The binder covered a patch at the C-terminal end of its target, a beta-lactamase-inhibitor-like, PepSY-like domain-containing protein from Pannonibacter. This surface consisted of a short β-strand and the loops around it, with hydrophobic and charged side chains lying close together. All structures and binding outcomes described here were computed, and none was measured.

Target sequence: MPFRAAILSAAAALPLLWTPATAQVSDSQLIGMMGLTDVSAKDKQMQHGRQLQGRLADGTRIEAEFRSNGELEEIESKDGSFPISLIGPLLPDAVKANPSFPHGATLRKLEFDGKIELEGRTADGRRFEAKFSQDGSLLDFDTD

Starting design, a minibinder of 69 residues: SEEEYAKAAAEAPMPLIMHFGDVRAKLKPEPREQIKAMKKEWKEAGGEDHMEFVVKAVAFAREELAKQQ

The predicted pose of the binder on its target:
């Protein structure tokens, strides 16, 4: 009496779905990530999103802009810079794995506008602007 | 040569990016403007991988720098 056991194929390969980096970051997550103090927030007019302001531990003023749909649009220093490592959790793994990723940089601006834009200084002090796609490709890297 | 720069780009892109910047900084304004035009044309032609542009641009920049000397 042969009984064919139904063998469940356990080799469900989960497809690696590269979605755009989730830009839904709460105020508390961003405050904790960057160590912000003296935090204030204001809602902009309808359809313009909102702004979060705060200071790094060293007193540097930080502004974060959010789109009306709640997605983070931009982080900018107003009077200094912030280490790129602080915003590492906001970046896709593929971008951080790119051999051209500016590890050790200090940033004046991080922007999300369909691509990931970084502006600041490299670890060796050169001014730079870099643009990455969400899938980790280097689109632009300009130095002075 | 462009072939040598393509190999360098595959092995160590950051040194090549920095080298391109160093050479470009020594150029007169006209070759610098030509490099900007090259980038615009490359992007309009569907260019997406920046290192592909750098390989072409550094070759051009070094030829132009040699003319200045």
């Amino acid at each position: 009496m042969p009984f064919r056991a139904a063998i469940l194929s356990a080799a469900a390969a989960l497809p690696l779905l590269w979605t755009p980096a989730t830009a839904q970051v709460s105020d508390s997550q961003l405050i904790g990530m960057m160590g912000l103090t003296d935090v204030s927030a204001k809602d902009k007019q309808m359809q313009h999103g909102r702004q979060l302001q705060g200071r790094l531990a060293d007193g540097t003023r930080i502004e974060a802009e959010f789109r009306s749909n709640g997605e983070l649009e931009e982080i900018e220093s107003k009077d200094g810079s912030f280490p790129i490592s602080l915003i590492g959790p906001l970046l896709p793994d593929a971008v951080k794995a790119n051999p051209s990723f500016p590890h050790g940089a200090t940033l004046r601006k991080l922007e999300f506008d369909g691509k990931i834009e970084l502006e600041g200084r490299t670890a060796d002090g050169r001014r730079f602007e870099a643009k990455f796609s969400q899938d980790g490709s280097l689109l632009d890297f300009d130095t002075d | 040569s462009e072939e040598e720069y393509a190999k360098a780009a595959a092995e160590a892109p950051m040194p090549l990016i920095m080298h391109f910047g160093d050479v470009r900084a020594k150029l007169k304004p006209e070759p610098r403007e030509q490099i900007k035009a090259m980038k615009k044309e490359w992007k309009e032609a569907g260019g997406e991988d920046h290192m592909e542009f750098v390989v072409k641009a550094v070759a051009f920049a070094r030829e132009e720098l040699a003319k200045q000397q």

In the starting model, the binder's second helix lay against target Pro99, Ser100, Arg126, Phe141, Asp142 and Thr143. Its third helix reached Asp140, and the beginning of its fourth met Leu138 and the strand from Leu139 to Phe141. Each variant carried one binder edit and was compared with the incumbent, the best design up to that point.

## Variant 1: position 24

Arginine 24, in the binder's second helix, was changed to histidine. The arginine had formed a salt bridge with target Asp142 and a hydrogen bond to the backbone of Thr143. With this edit applied, predicted binding was reduced, and the starting design was kept. The variant could not be placed reliably on the target, so its contacts were unknown. Histidine is shorter and mostly uncharged at neutral pH, and was probably a poor partner for the aspartate.

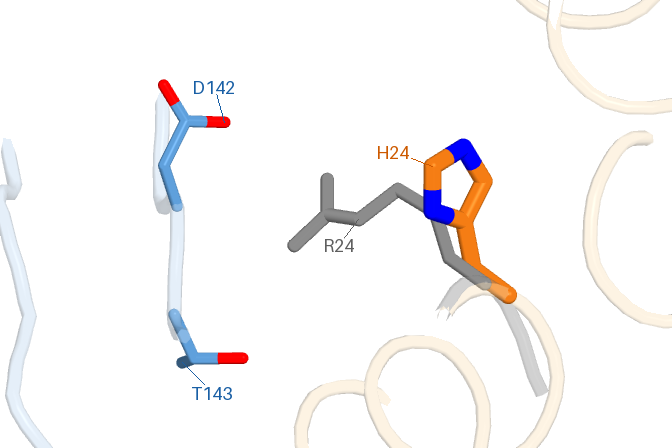
Arginine 24 to histidine near Asp142 and Thr143, with the old side chain in gray, the new one in orange and target residues in blue. Dashes in these pictures mark polar contacts in a single prediction; the text goes by what most predictions agree on, which may be fewer bonds.

## Variant 2: position 50

Histidine 50, in the fourth helix, was changed to phenylalanine. It had rested against target Leu138, Leu139, Asp140 and Phe141, with a main-chain hydrogen bond to Leu138 and a side-chain hydrogen bond to the backbone of Phe141. The edited binder was predicted to bind better and became the incumbent. Phe50 kept the same neighbors and the main-chain bond, but gave up the bond to Phe141. A nonpolar ring apparently suited these largely hydrophobic surroundings well enough to outweigh that loss.

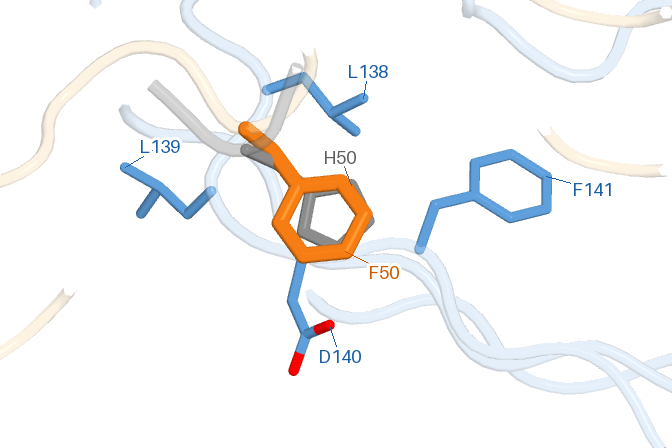
Histidine 50 to phenylalanine beside target Leu138, Leu139, Asp140 and Phe141.

## Variant 3: position 50

Phenylalanine 50, whose ring covered the target from Leu138 to Phe141, was changed to glycine. The variant showed a loss in computed affinity and was set aside. The main-chain hydrogen bond to Leu138 survived, but the side-chain packing vanished, and binder Met18 also lost touch with target Phe141. This suggested that the backbone bond was insufficient without a side chain to cover the strand.

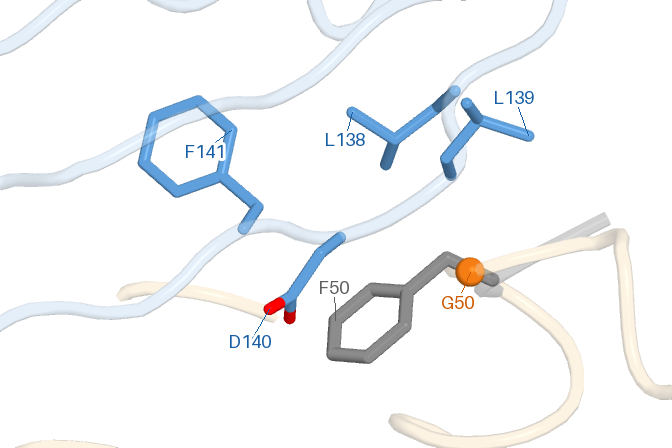
Phenylalanine 50 to glycine, shown with target residues Leu138 through Phe141.

## Variant 4: position 18

Methionine 18, in the second helix, was changed to glutamate. It had lain against target Arg126, Phe141 and Thr143. Binding was expected to weaken with this edit, so the methionine stayed. Glu18 still touched Arg126, but left Phe141 and Thr143 and came close to target Asp124. Repulsion between the carboxylates, together with the lost packing, probably outweighed any attraction to the arginine.

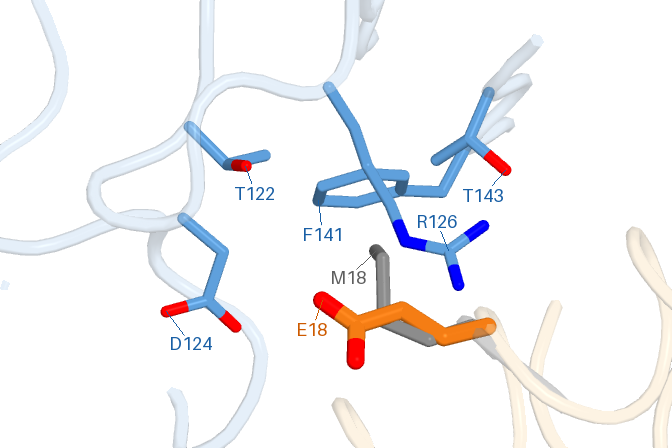
Methionine 18 to glutamate among target Thr122, Asp124, Arg126, Phe141 and Thr143.

## Variant 5: position 51

Methionine 51, which leaned on target Leu138 from the fourth helix, was changed to alanine. The resulting binder was predicted to bind less well and was not kept. Ala51 only grazed Leu138, and its methyl group was presumably too short to replace the hydrophobic contact of methionine.

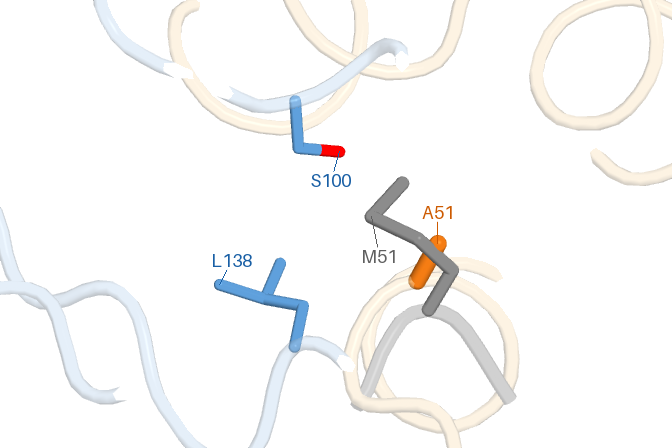
Methionine 51 to alanine, with target Ser100 and Leu138.

## Variant 6: position 21

Glycine 21, in the second helix, was changed to isoleucine. The glycine had made only marginal contact with target Arg126 and Thr143. The variant showed a gain in computed affinity and became the incumbent, carrying Phe50 with it. Ile21 settled against target Phe141, Asp142 and Thr143. Elsewhere, binder Arg24 lost its hydrogen bond to Thr143, and Met51 its packing against Leu138. Filling the space over the end of the strand likely repaid those losses, and replacing a flexible glycine may also have steadied the helix.

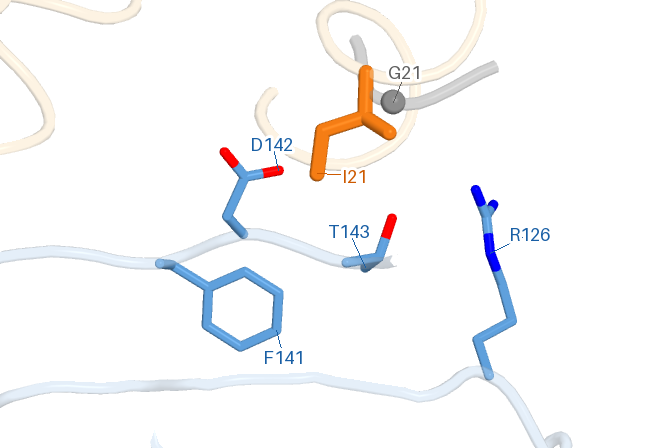
Glycine 21 to isoleucine near target Arg126, Phe141, Asp142 and Thr143.

## Variant 7: position 14

Methionine 14, in the second helix, was changed to arginine. It had been in contact with target Ser100 and Phe141. With arginine there, predicted binding fell sharply, and the edit was discarded.

Arg14 lost those contacts and sat near the like-charged target Arg126. The binder also shifted, with Pro13 leaving target Pro99, Met18 leaving Phe141 and Ile21 leaving Asp142. Binder Glu2 now touched target Gly88 and formed a salt bridge with Lys96, which binder Tyr5 also reached. The original site probably could not accommodate a charge, and the new contacts evidently did not compensate.

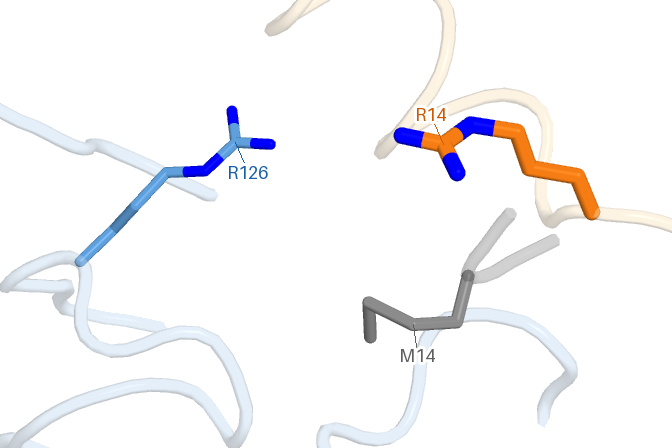
Methionine 14 to arginine near target Arg126, with the old binder laid onto the new pose.

## Variant 8: position 47

Glycine 47, in the loop before the fourth helix, was changed to proline. It had no persistent contact with the target. The edited binder was modelled as binding worse, and the glycine was retained. Pro47 made no lasting contact either, so the contacts did not explain the result. The loop may have needed a backbone conformation that the proline ring forbids.

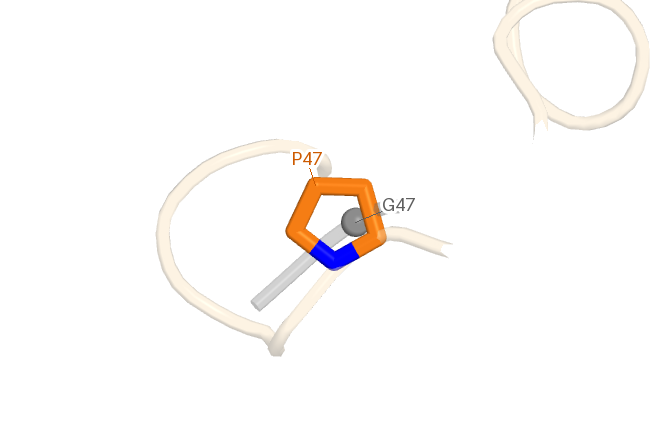
Glycine 47 to proline, with no target residue close enough to be drawn.

## Variant 9: position 22

Aspartate 22, which formed a salt bridge from the second helix to target Arg126, was changed to asparagine. The variant lost predicted affinity and was dropped. Asn22 merely brushed Arg126, and binder Met18 came away from target Phe141. Because asparagine is nearly the same size as aspartate, the missing negative charge was the likeliest cause.

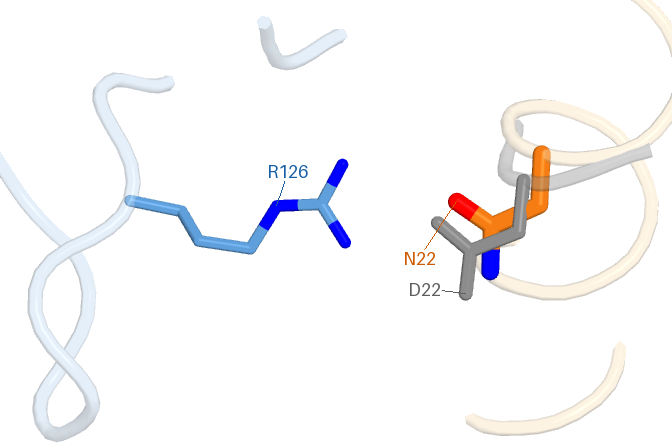
Aspartate 22 to asparagine opposite target Arg126.

## Variant 10: position 50

Phenylalanine 50 was changed to leucine. The phenylalanine had spanned target Leu138 to Phe141 and shared a main-chain hydrogen bond with Leu138. With this edit applied, predicted binding was roughly maintained, and the incumbent kept its phenylalanine. Leu50 reproduced both the hydrogen bond and the packing. In this background, a large aliphatic side chain seemed able to stand in for the ring.

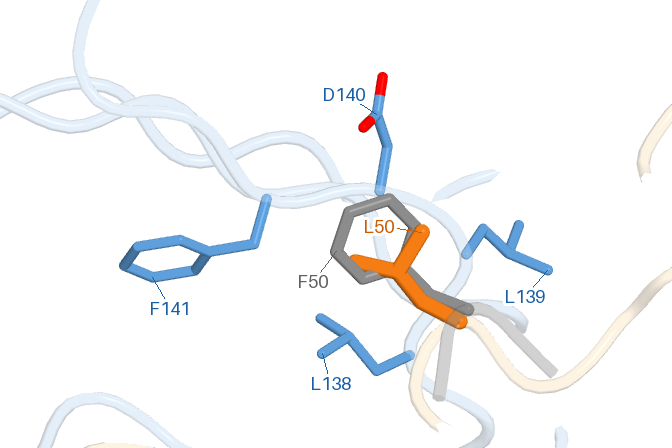
Phenylalanine 50 to leucine against target Leu138, Leu139, Asp140 and Phe141.

## Variant 11: position 24

Arginine 24, still paired with target Asp142, was changed to lysine. This binder was expected to bind more weakly and was not carried forward. Lys24 hardly reached Asp142, and binder Ile21 lost its contact with the same residue. Positive charge alone thus appeared insufficient, and the salt bridge probably relied on the longer reach and broad guanidinium group of arginine.

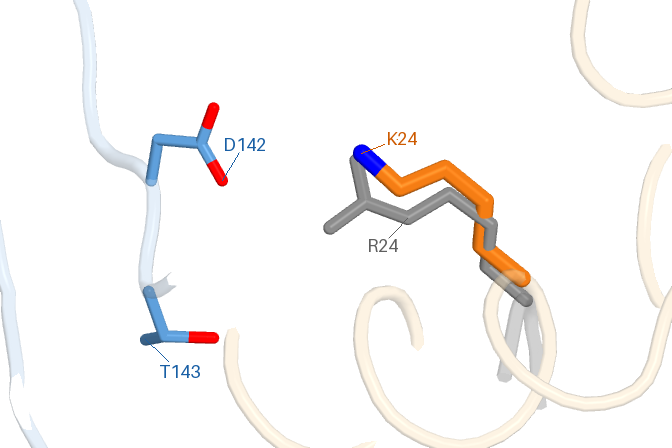
Arginine 24 to lysine, shown with target Asp142 and Thr143.

## Variant 12: position 39

Lysine 39, in the third helix, was changed to tyrosine. The lysine had formed a salt bridge with target Asp140. The variant showed a large loss in computed affinity and was rejected. Tyr39 lay against Asp140 but offered it no opposite charge. Crowding a carboxylate with a neutral ring while removing its ionic partner was a plausible source of the penalty.

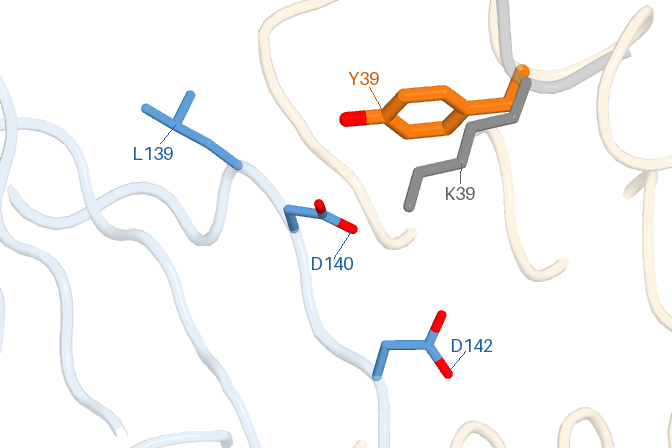
Lysine 39 to tyrosine near target Leu139, Asp140 and Asp142.

## Variant 13: position 49

Aspartate 49, the loop residue just before the fourth helix, was changed to serine. It had only skimmed target Leu138. Predicted binding declined with the edit, and the aspartate was kept. Ser49 had no stable target contact, and binder Met18 and Ile21 both lost their packing against target Phe141. The small local change did not readily explain this. The aspartate may have acted indirectly, by stabilizing the start of the helix that carried Phe50.

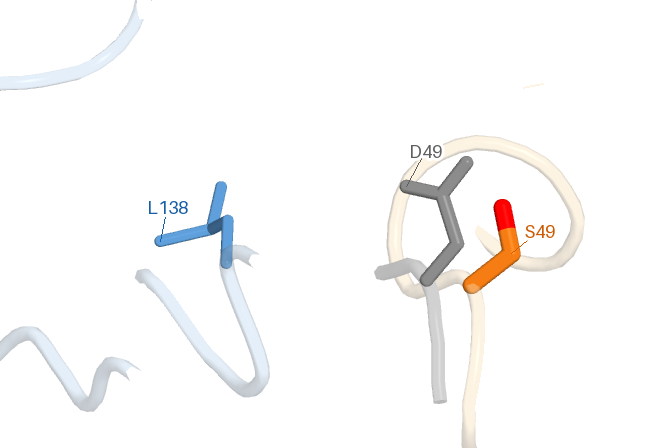
Aspartate 49 to serine beside target Leu138.

## Variant 14: position 14

Methionine 14, resting on target Ser100 and Phe141, was changed to isoleucine. The edited binder was predicted to bind better and became the incumbent, with Ile21 and Phe50 retained. Ile14 kept those contacts and also reached target Pro102. Binder Met51 regained Leu138, although Ile21 no longer packed against Phe141. A branched, less flexible hydrophobic side chain probably fitted the space between this target loop and the strand more closely.

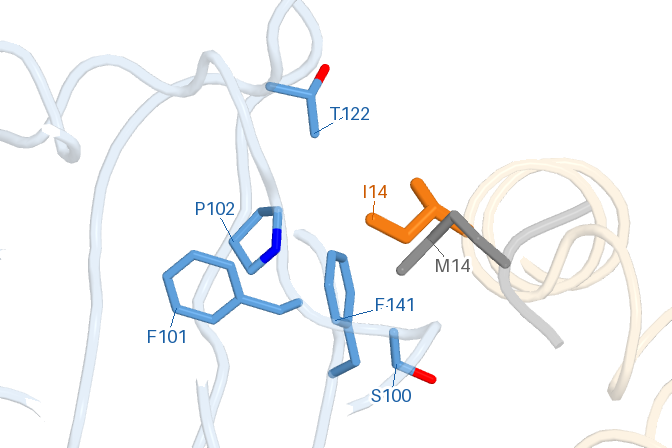
Methionine 14 to isoleucine among target Ser100, Phe101, Pro102, Thr122 and Phe141.

## Variant 15: position 24

Arginine 24, the salt-bridge partner of target Asp142, was changed to glutamine. Computed affinity dropped, and the incumbent stood. Gln24 held no lasting contact with the target, and a contact gained between binder Met18 and target Thr143 did not offset the loss. Together with the histidine and lysine variants, this suggested that the position needed both the charge and the geometry of arginine.

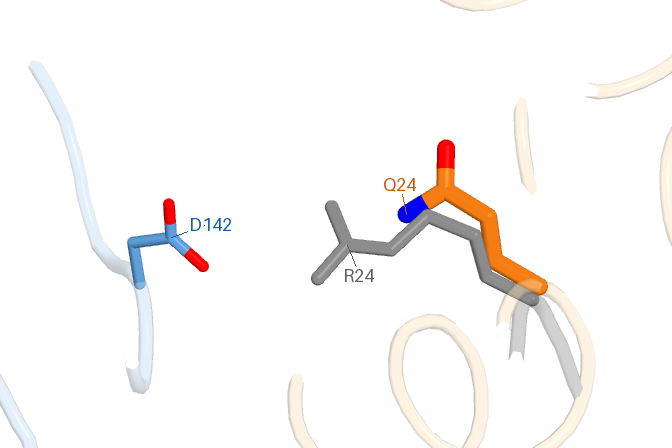
Arginine 24 to glutamine opposite target Asp142.

## Variant 16: position 49

Aspartate 49, in marginal contact with target Leu138, was changed to tryptophan. With the edit in place, modelled binding was reduced, so it was not adopted. Despite its size, Trp49 also did little more than graze Leu138, and the contacts offered no explanation. That both a small and a large replacement fared worse was consistent with a structural role for the aspartate within the binder.

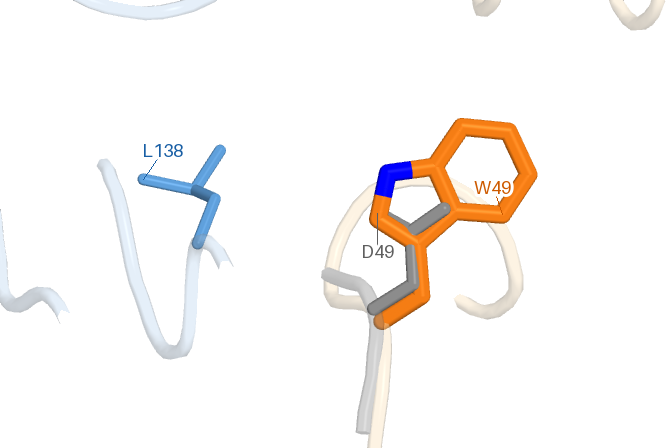
Aspartate 49 to tryptophan next to target Leu138.

## Variant 17: position 14

Isoleucine 14, seated against target Ser100, Pro102 and Phe141, was changed to aspartate. This binder was predicted to bind far worse, and the isoleucine remained.

Asp14 touched only Ser100. Binder Pro13 moved from target Pro99 and Ser100 to Thr122 and Phe141, Met51 left Leu138, and binder Lys43 gained a salt bridge with Asp140. Since arginine had also been very costly here, the site appeared to require hydrophobic packing and to disfavor charge of either sign.

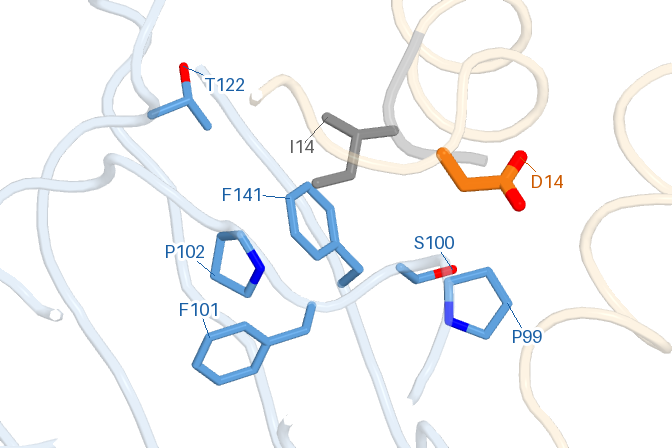
Isoleucine 14 to aspartate, with target Pro99, Ser100, Phe101, Pro102, Thr122 and Phe141.

## Variant 18: position 50

Phenylalanine 50, covering target Leu138 to Phe141, was again changed to leucine, now in the incumbent containing Ile14. The variant suffered a large loss in predicted affinity and was set aside.

Leu50 kept the same neighbors and the main-chain hydrogen bond, while binder Met51 lost target Leu138 and Met18 gained Thr143. These modest changes did not account for the size of the drop. The same edit had been about neutral alongside Met14, so tolerance for leucine may have depended on position 14, which also contacted target Phe141.

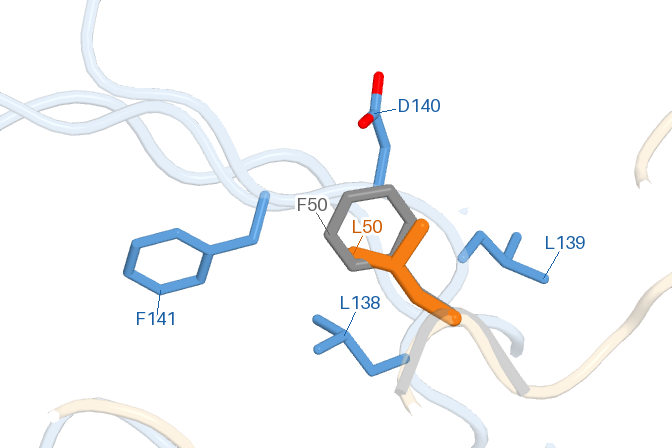
Phenylalanine 50 to leucine in the Ile14 background, beside target Leu138 through Phe141.

## Variant 19: position 50

Phenylalanine 50, with its packing along the strand and its main-chain bond to target Leu138, was changed to proline. Predicted binding was greatly reduced, and the incumbent was unchanged. No reliable bound arrangement emerged, so contacts could not be assigned. Proline lacks a backbone amide hydrogen and has only a small ring, and so may have compromised both the hydrogen bond and the coverage of the strand.

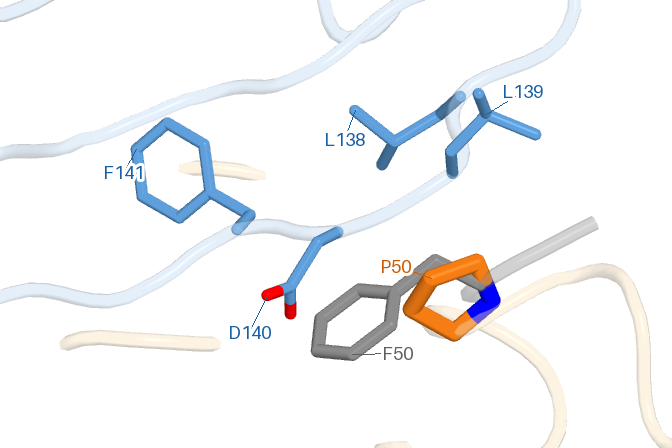
Phenylalanine 50 to proline, shown with target Leu138, Leu139, Asp140 and Phe141.

## Final design and target preferences

The best design overall was variant 14, which combined histidine 50 to phenylalanine, glycine 21 to isoleucine and methionine 14 to isoleucine. It was predicted to bind far better than the starting design, and its interface was modelled with confidence.

Final sequence: SEEEYAKAAAEAPIPLIMHFIDVRAKLKPEPREQIKAMKKEWKEAGGEDFMEFVVKAVAFAREELAKQQ

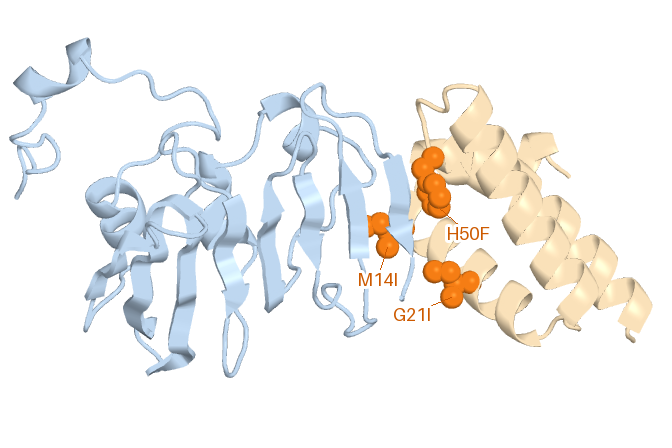
The whole final complex, with the target in pale blue, the binder in pale orange and the side chains that differ from the start as orange spheres.

The predictions favored hydrophobic coverage of target Phe141 and its surroundings. On the binder, this meant isoleucine at 14 against Ser100, Pro102 and Phe141, isoleucine at 21 over Asp142 and Thr143, and phenylalanine at 50 along the strand, with its backbone bonded to Leu138. Methionine was preferred to the alternatives tried at 18 and 51. Binder Pro13, Ile17 and Trp42 added packing against the target's Pro99–Ser100 loop, Phe141 and Leu139, respectively, but were never varied.

Around this core, the predictions favored matched charges: binder Asp22 for target Arg126, Lys39 for Asp140, and specifically Arg24 for Asp142. They disfavored breaking those pairs, placing a charge at 14 or an acid at 18, and replacing the loop residues Gly47 and Asp49 with the alternatives tried, even though neither made much contact. At position 50, they argued against glycine and proline, and against leucine once Ile14 was present.